The target is an HTH merR-type domain-containing protein from Actinomycetota: MYDEPVYMISVAAKLAGMHPQTLRIYERKKLIDPKRTQGSTRLYSQRDVDRLKLIQMLTQGLGVNLAGVVKIFELQDEIEELQGLMEALQKQTAKLRGALDEELGKIQQSALVPMRRGELVLRKEKC

The starting binder is a nanobody: DVQLVESGGGLVQPGGSLRLSCAASESILSGSNMAWYRQGPGEQRELVAVIYPGFPNAYADSVKGRFTISRDNAKNMVYLLMSNLRPEDTAVYYCNRLLARPWGQGTQVTVSS

Here is the predicted structure of the unmutated complex.
Amino acid sequence: MYDEPVYMISVAAKLAGMHPQTLRIYERKKLIDPKRTQGSTRLYSQRDVDRLKLIQMLTQGLGVNLAGVVKIFELQDEIEELQGLMEALQKQTAKLRGALDEELGKIQQSALVPMRRGELVLRKEKC
Amino acid sequence: DVQLVESGGGLVQPGGSLRLSCAASESILSGSNMAWYRQGPGEQRELVAVIYPGFPNAYADSVKGRFTISRDNAKNMVYLLMSNLRPEDTAVYYCNRLLARPWGQGTQVTVSS
Repeated sequence: MYDEPVYMISVAAKLAGMHPQTLRIYERKKLIDPKRTQGSTRLYSQRDVDRLKLIQMLTQGLGVNLAGVVKIFELQDEIEELQGLMEALQKQTAKLRGALDEELGKIQQSALVPMRRGELVLRKEKC
Repeated sequence: DVQLVESGGGLVQPGGSLRLSCAASESILSGSNMAWYRQGPGEQRELVAVIYPGFPNAYADSVKGRFTISRDNAKNMVYLLMSNLRPEDTAVYYCNRLLARPWGQGTQVTVSS
């Protein structure tokens, strides 16, 4: 849906308020990466259109040159990758926490668990 | 996963003002590039405003000078202050990290006399 390539270059350019030639320039500079059909036709997604609008907001609205936009997009990509890694790590931590809580619950149900090699001792007081 | 909940929409008259709010479930919002989007009836979604940490905010030409994006990191909130509203601003407004998904439910803004 958002990432689905559905717009031909003329439509994407109109939606972004740009000339199609500008979209080709941006593709060549790797600011946008449209998908290709079997017939080599470039198709743009709504995400691509939003990215084009963002380029325009940065260049025309804030006066950022294209080299600056490339760097901003590189940093955005790095942020997204780091956020993905954080989410994966948070999932793994939550899984380990759940397993630990389960084992501590078993120890608490057993009341007095004799101390052995590497085992945690006794029930945990809650609150 | 960070959950984003938009609120503050409603019915207003032309020339009126509204402030939309975007609440995040986690405090990492301060390190993120955040954006407001909107989708009018039968229209495609469009990017409206972007807020960057430590960098000037950016706006679509259609709202420049009328809308202001801001954030409150202590409250983990992003706002869109909309002034001098026009009927063409009628849309469902969405908050998200810049160019990210999934999308929330959005908040409806209706500008009509």

The site is mostly helical, with a hydrophobic patch (target L54, M57, L58, L62, I72) flanked by polar residues such as R47, D50, Q76 and Q83. The binder's CDR2 and framework L47 cover the patch, CDR1 supplies hydrogen bonds, and CDR3 touches both kinds of surface. Numbering is sequential along each chain, not an antibody scheme. Every structure and binding effect here is computed, not measured.

F55V+L98V is predicted to leave binding about unchanged, so the starting design stays. Binder V55 loses the packing on target L62 and I72, while V98 lets go of target L54 but keeps its backbone hydrogen bond to Q76. Binder V50 and Y52 pick up target L54 and I72, which may compensate.

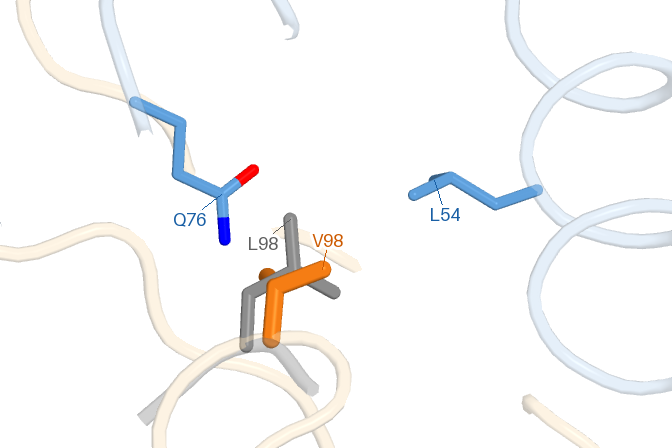
L98V beside target L54 and Q76, with the old side chain gray, the new one orange and target residues blue. Dashes in these pictures mark polar contacts in a single prediction; the discussion ignores those that don't recur across predictions.

Y59D+R97E+L98F is predicted to diminish binding sharply. Binder R97 originally hydrogen-bonds to target Q83, and L98 lies against target L54 and Q76. The variant has no reliable pose, so repulsion between its E97 and target E87 is only a possibility.

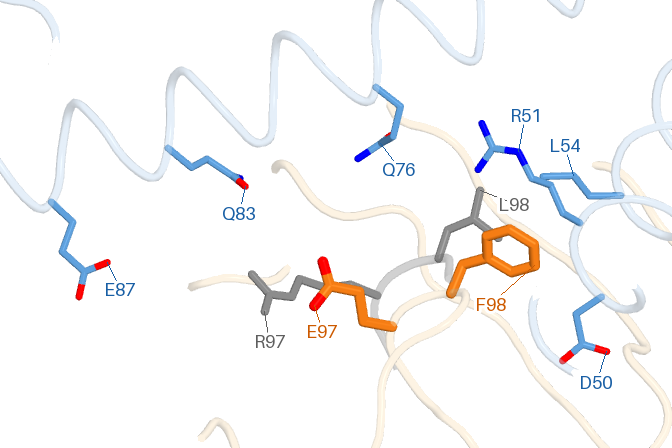
L98F and R97E with target L54, Q76, Q83 and E87.

With V50M+L99F, predicted binding also diminishes greatly. Binder V50 only grazes target L54 and M57, while L99 rests on target D50 and R51. Their replacements cannot be placed with confidence, leaving the cause open.

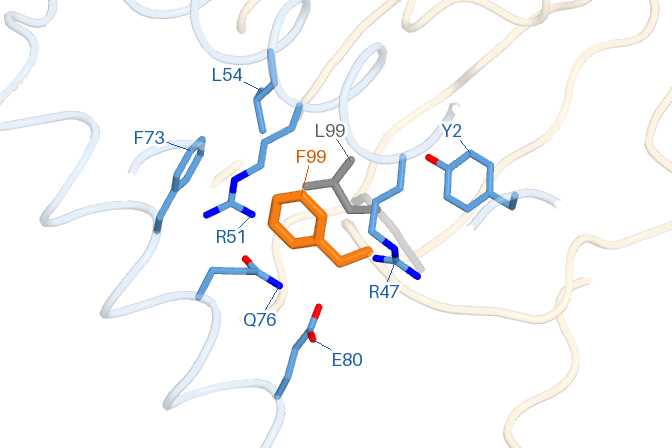
L99F among target R47, R51, L54, F73 and Q76.

A58P+A100R is predicted to boost binding and becomes the best design so far. Binder A58 reaches only target M57, whereas the proline ring also covers L58 and L62. At binder position 100, an alanine without a steady partner gives way to an arginine that forms a salt bridge with target E80 and a hydrogen bond with Q83. Both suit their surroundings, and either could drive the gain.

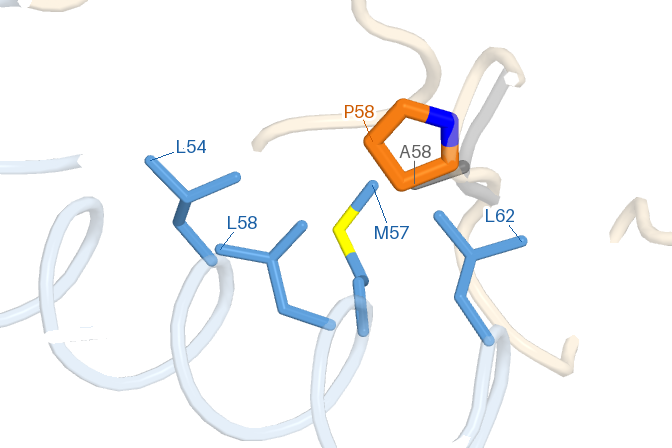
A58P next to target M57, L58 and L62.

P58A+L99F diminishes predicted binding. Binder F99 adds packing on target R47 and L54, but A58 gives up target L58 and L62. The lost proline contacts may outweigh whatever the aromatic ring offers.

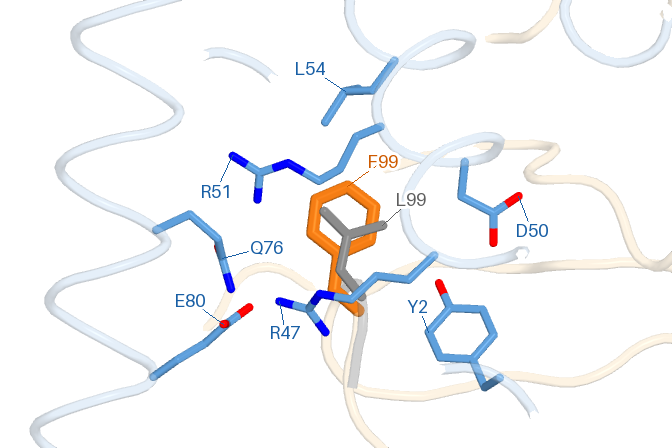
L99F with target R47, D50, R51 and L54.

For R97K+L99N, the prediction is greatly diminished binding. In the best design so far, binder R97 forms a salt bridge with target E87, which the shorter lysine does not keep. Binder N99 retains the backbone hydrogen bond to target R47 but no longer lies against D50 and R51, so an ion pair and side-chain packing disappear together.

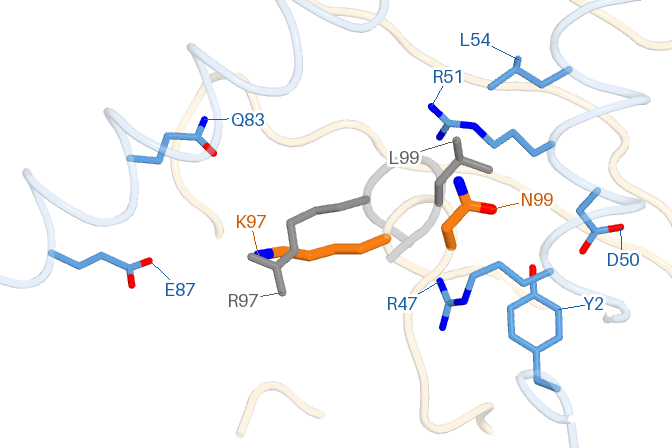
L99N and R97K with target R47, D50, R51 and E87.

Y52N+Y59L is expected to diminish binding severely. Binder Y52 sits against target I72, while Y59 just brushes target M57. No dependable pose emerges, but a small polar asparagine is plausibly a poor substitute for a ring on the hydrophobic patch.

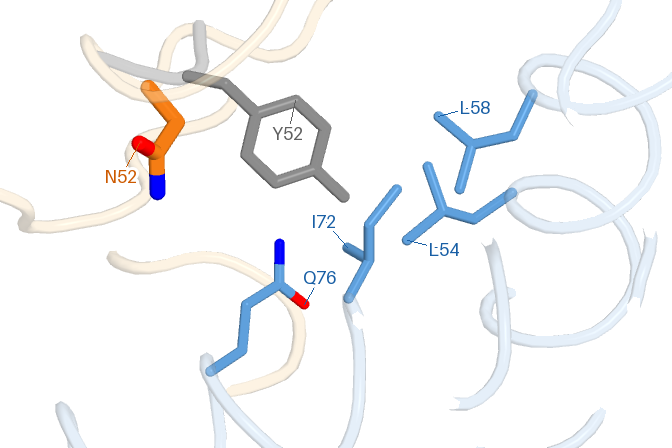
Y52N near target L54, L58, I72 and Q76.

With P58Y+R100N, predicted binding diminishes steeply. This replaces the binder's proline on target M57, L58 and L62 and removes the charge paired with target E80. Tyrosine may also be too bulky here, though the modelled complex is too uncertain to tell.

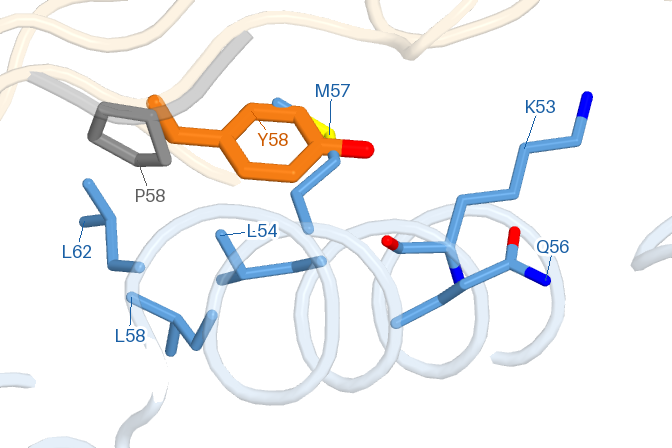
P58Y, with the variant laid onto the earlier design's pose, beside target M57, L58 and L62.

G31L+P58A+R100A is predicted to diminish binding. Binder L31 only skims target I79 and M86, A58 loses target L58, and A100 loses target E80 and Q83. The two reversions to alanine are the likely cost, with little new packing to offset them.

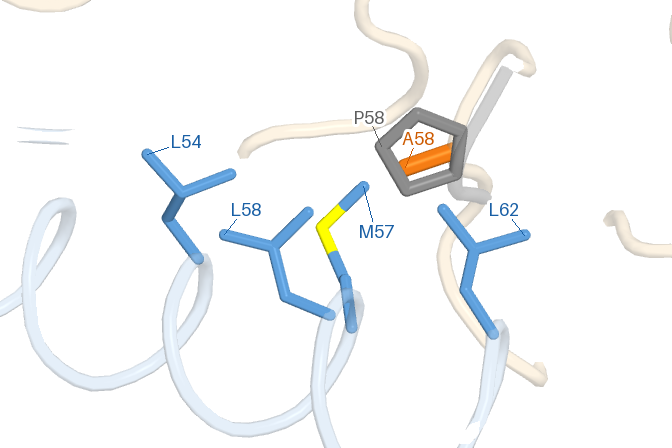
P58A facing target M57, L58 and L62.

I28L+R97P+L98W is predicted to diminish binding drastically. Beforehand, binder I28 rests on target M86, R97 pairs with target E87, and L98 lies against target L54 and Q76. Proline removes the charge and tryptophan may crowd its neighbours, but without a trustworthy pose the cause stays uncertain.

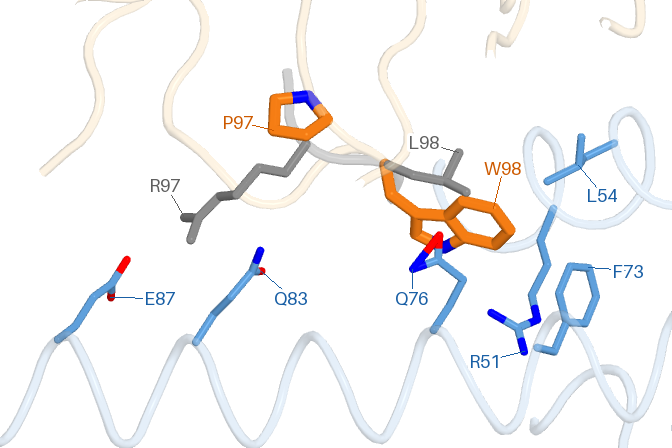
L98W and R97P with target L54, Q76, Q83 and E87.

N33L+N57L+Y59R diminishes computed binding. Binder L33 still touches target Q76, R59 remains peripheral, and L57 gains packing on target M57, L58 and L62. However, binder L47 comes off target L54 and M57, and binder F55 off target I72, so the new contacts seem to come at the expense of existing ones.

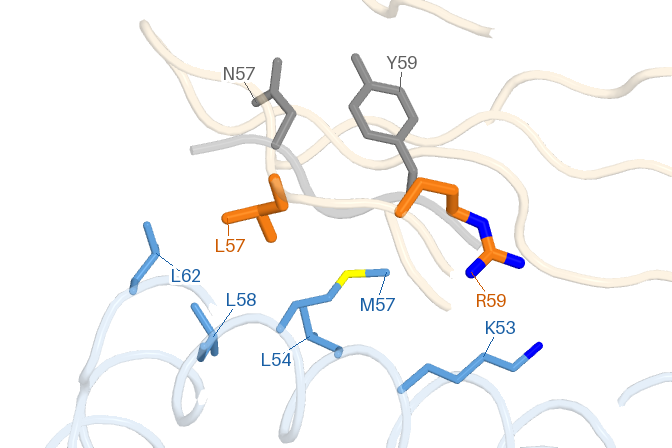
N57L and Y59R, with the old binder laid onto the new pose, beside target M57, L58 and L62.

L99F+R101G is predicted to boost binding and becomes the best design so far. Binder F99 keeps the leucine's contacts and extends its packing to target R47, L54 and Q76, while G101 gives up a salt bridge with target D3. The broader ring probably helps, and its earlier losses may reflect the accompanying V50M and P58A. Glycine could also let the loop settle differently, so neither change gets sole credit.

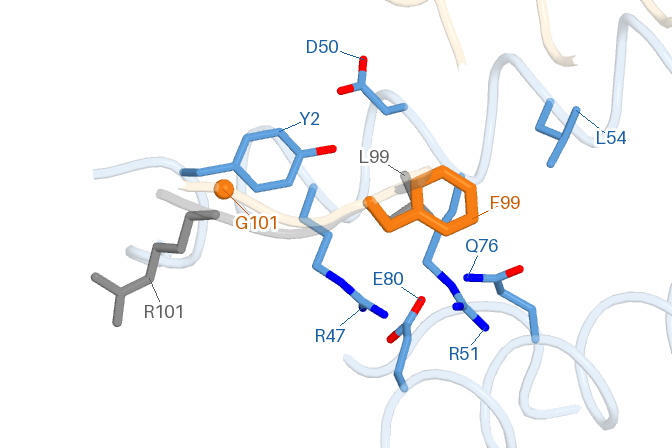
L99F and R101G with target R47, D50, R51, L54 and Q76.

For Y52F+R100G, modelled binding diminishes. Binder F52 settles onto target L54, L58 and I72, which the tyrosine by now only brushes. G100, however, loses the arginine's hydrogen bonds to target Q83 and the E80 backbone, plus its salt bridge, now with E87. That polar network appears to be worth more than the added packing.

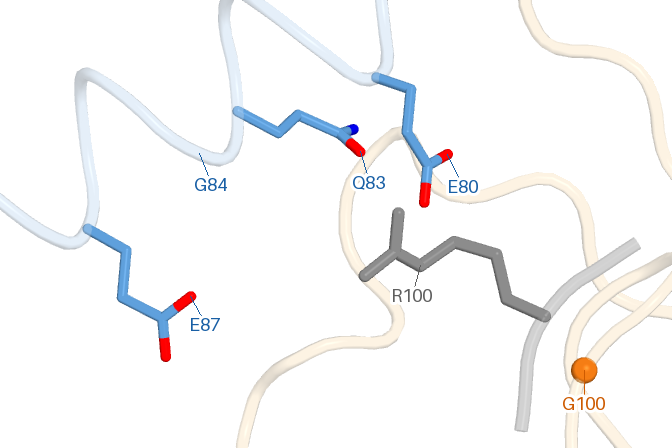
R100G near target E80, Q83 and E87.

S32A+R100P is predicted to diminish binding greatly. Binder A32 lacks the hydroxyl that bonds to target Q83, and P100 trades the arginine's network for contacts with target Y2 and R47. Binder L98 and F99 also lose their backbone hydrogen bonds to the target, suggesting that proline distorts CDR3.

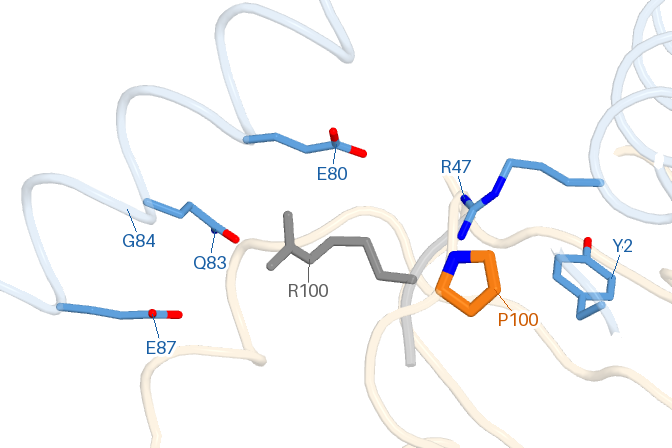
R100P with target Y2, R47, E80, Q83 and E87.

With G31N+F99A, expected binding diminishes sharply. Binder N31, like the glycine, hardly reaches target I79 and Q83. Binder A99 keeps the backbone bond to target R47 and touches Y2, but loses the ring's packing on R47, D50, R51, L54 and Q76, the likelier cause.

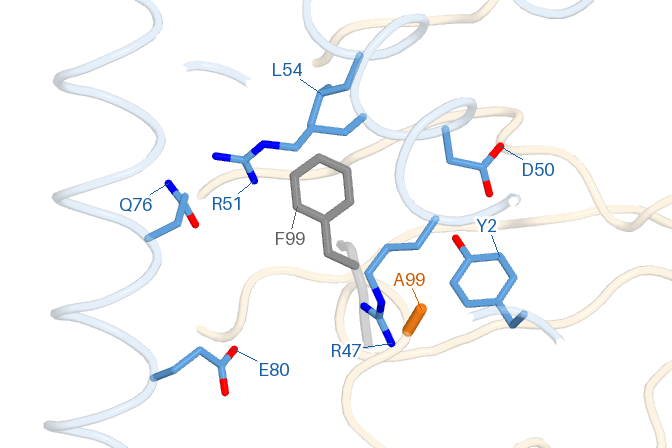
F99A among target R47, D50, R51, L54 and Q76.

L29V+S32P+Y52F is predicted to diminish binding. Binder position 29 has no lasting contact either way, and F52 lies against target L54, L58, I72 and Q76. Binder P32 swaps the hydrogen bond to target Q83 for packing on I79. That lost bond may be the cost, along with binder L47 leaving target D50 and binder L98 leaving target L54.

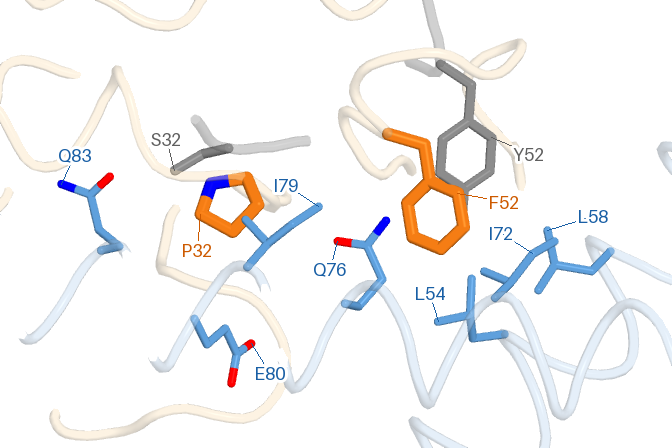
Y52F and S32P with target L54, L58, I72, I79 and Q83.

G31I+Y52F+P53I is predicted to boost binding and is carried forward. Binder I31 rests on target Q83 and M86, where glycine offers almost nothing. Binder F52 covers target L54, L58 and I72, a nonpolar surface that plausibly suits a ring without a hydroxyl, this time with S32 and R100 intact. Binder F55 also gains target V64 and I72. Position 53 has no steady contact before or after, and the three contributions cannot be separated.

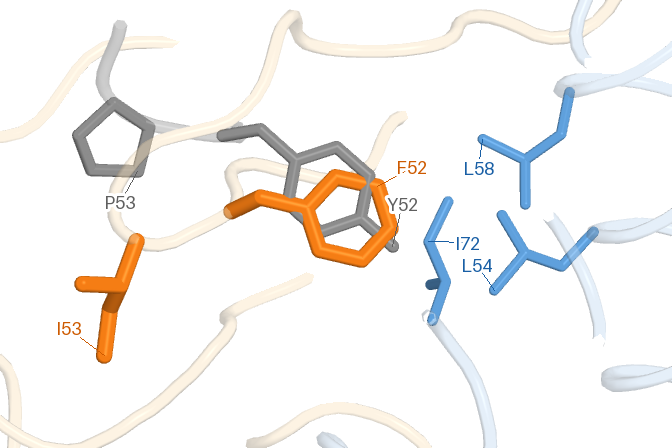
Y52F and P53I beside target L54, L58 and I72.

The overall best design carries G31I+Y52F+P53I+A58P+L99F+A100R+R101G and is predicted to bind far better than the start, with a confidently modelled interface: DVQLVESGGGLVQPGGSLRLSCAASESILSISNMAWYRQGPGEQRELVAVIFIGFPNPYADSVKGRFTISRDNAKNMVYLLMSNLRPEDTAVYYCNRLFRGPWGQGTQVTVSS

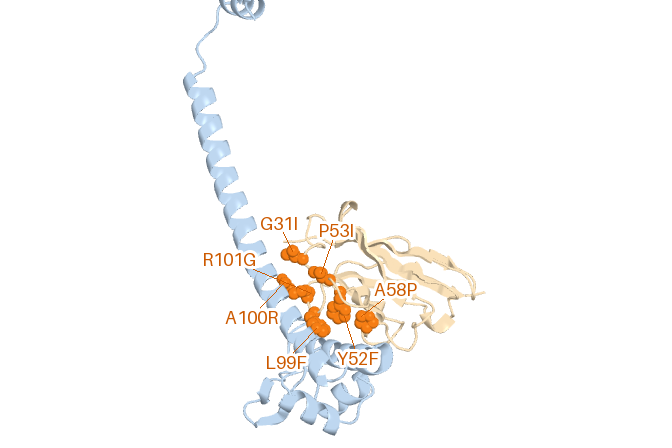
The final complex, with the target pale blue, the binder pale orange and the side chains that differ from the start as orange spheres.

The predictions favor a binder that covers the target's hydrophobic patch with nonpolar side chains: L47, F52, F55, a compact P58 and L98. Beside these, they favor an aromatic F99 spanning target R47 to Q76, and possibly I31 reaching target M86. The target's acidic, polar stretch at E80, Q83 and E87 is best served by arginines at binder 97 and 100 and a hydrogen-bonding serine at 32. The predictions argue against small or polar residues at 99, asparagine at 52, alanine or tyrosine at 58, large aromatics at 98, and gaining packing at the price of those polar contacts. Since every variant combines changes, each of these preferences is an inference.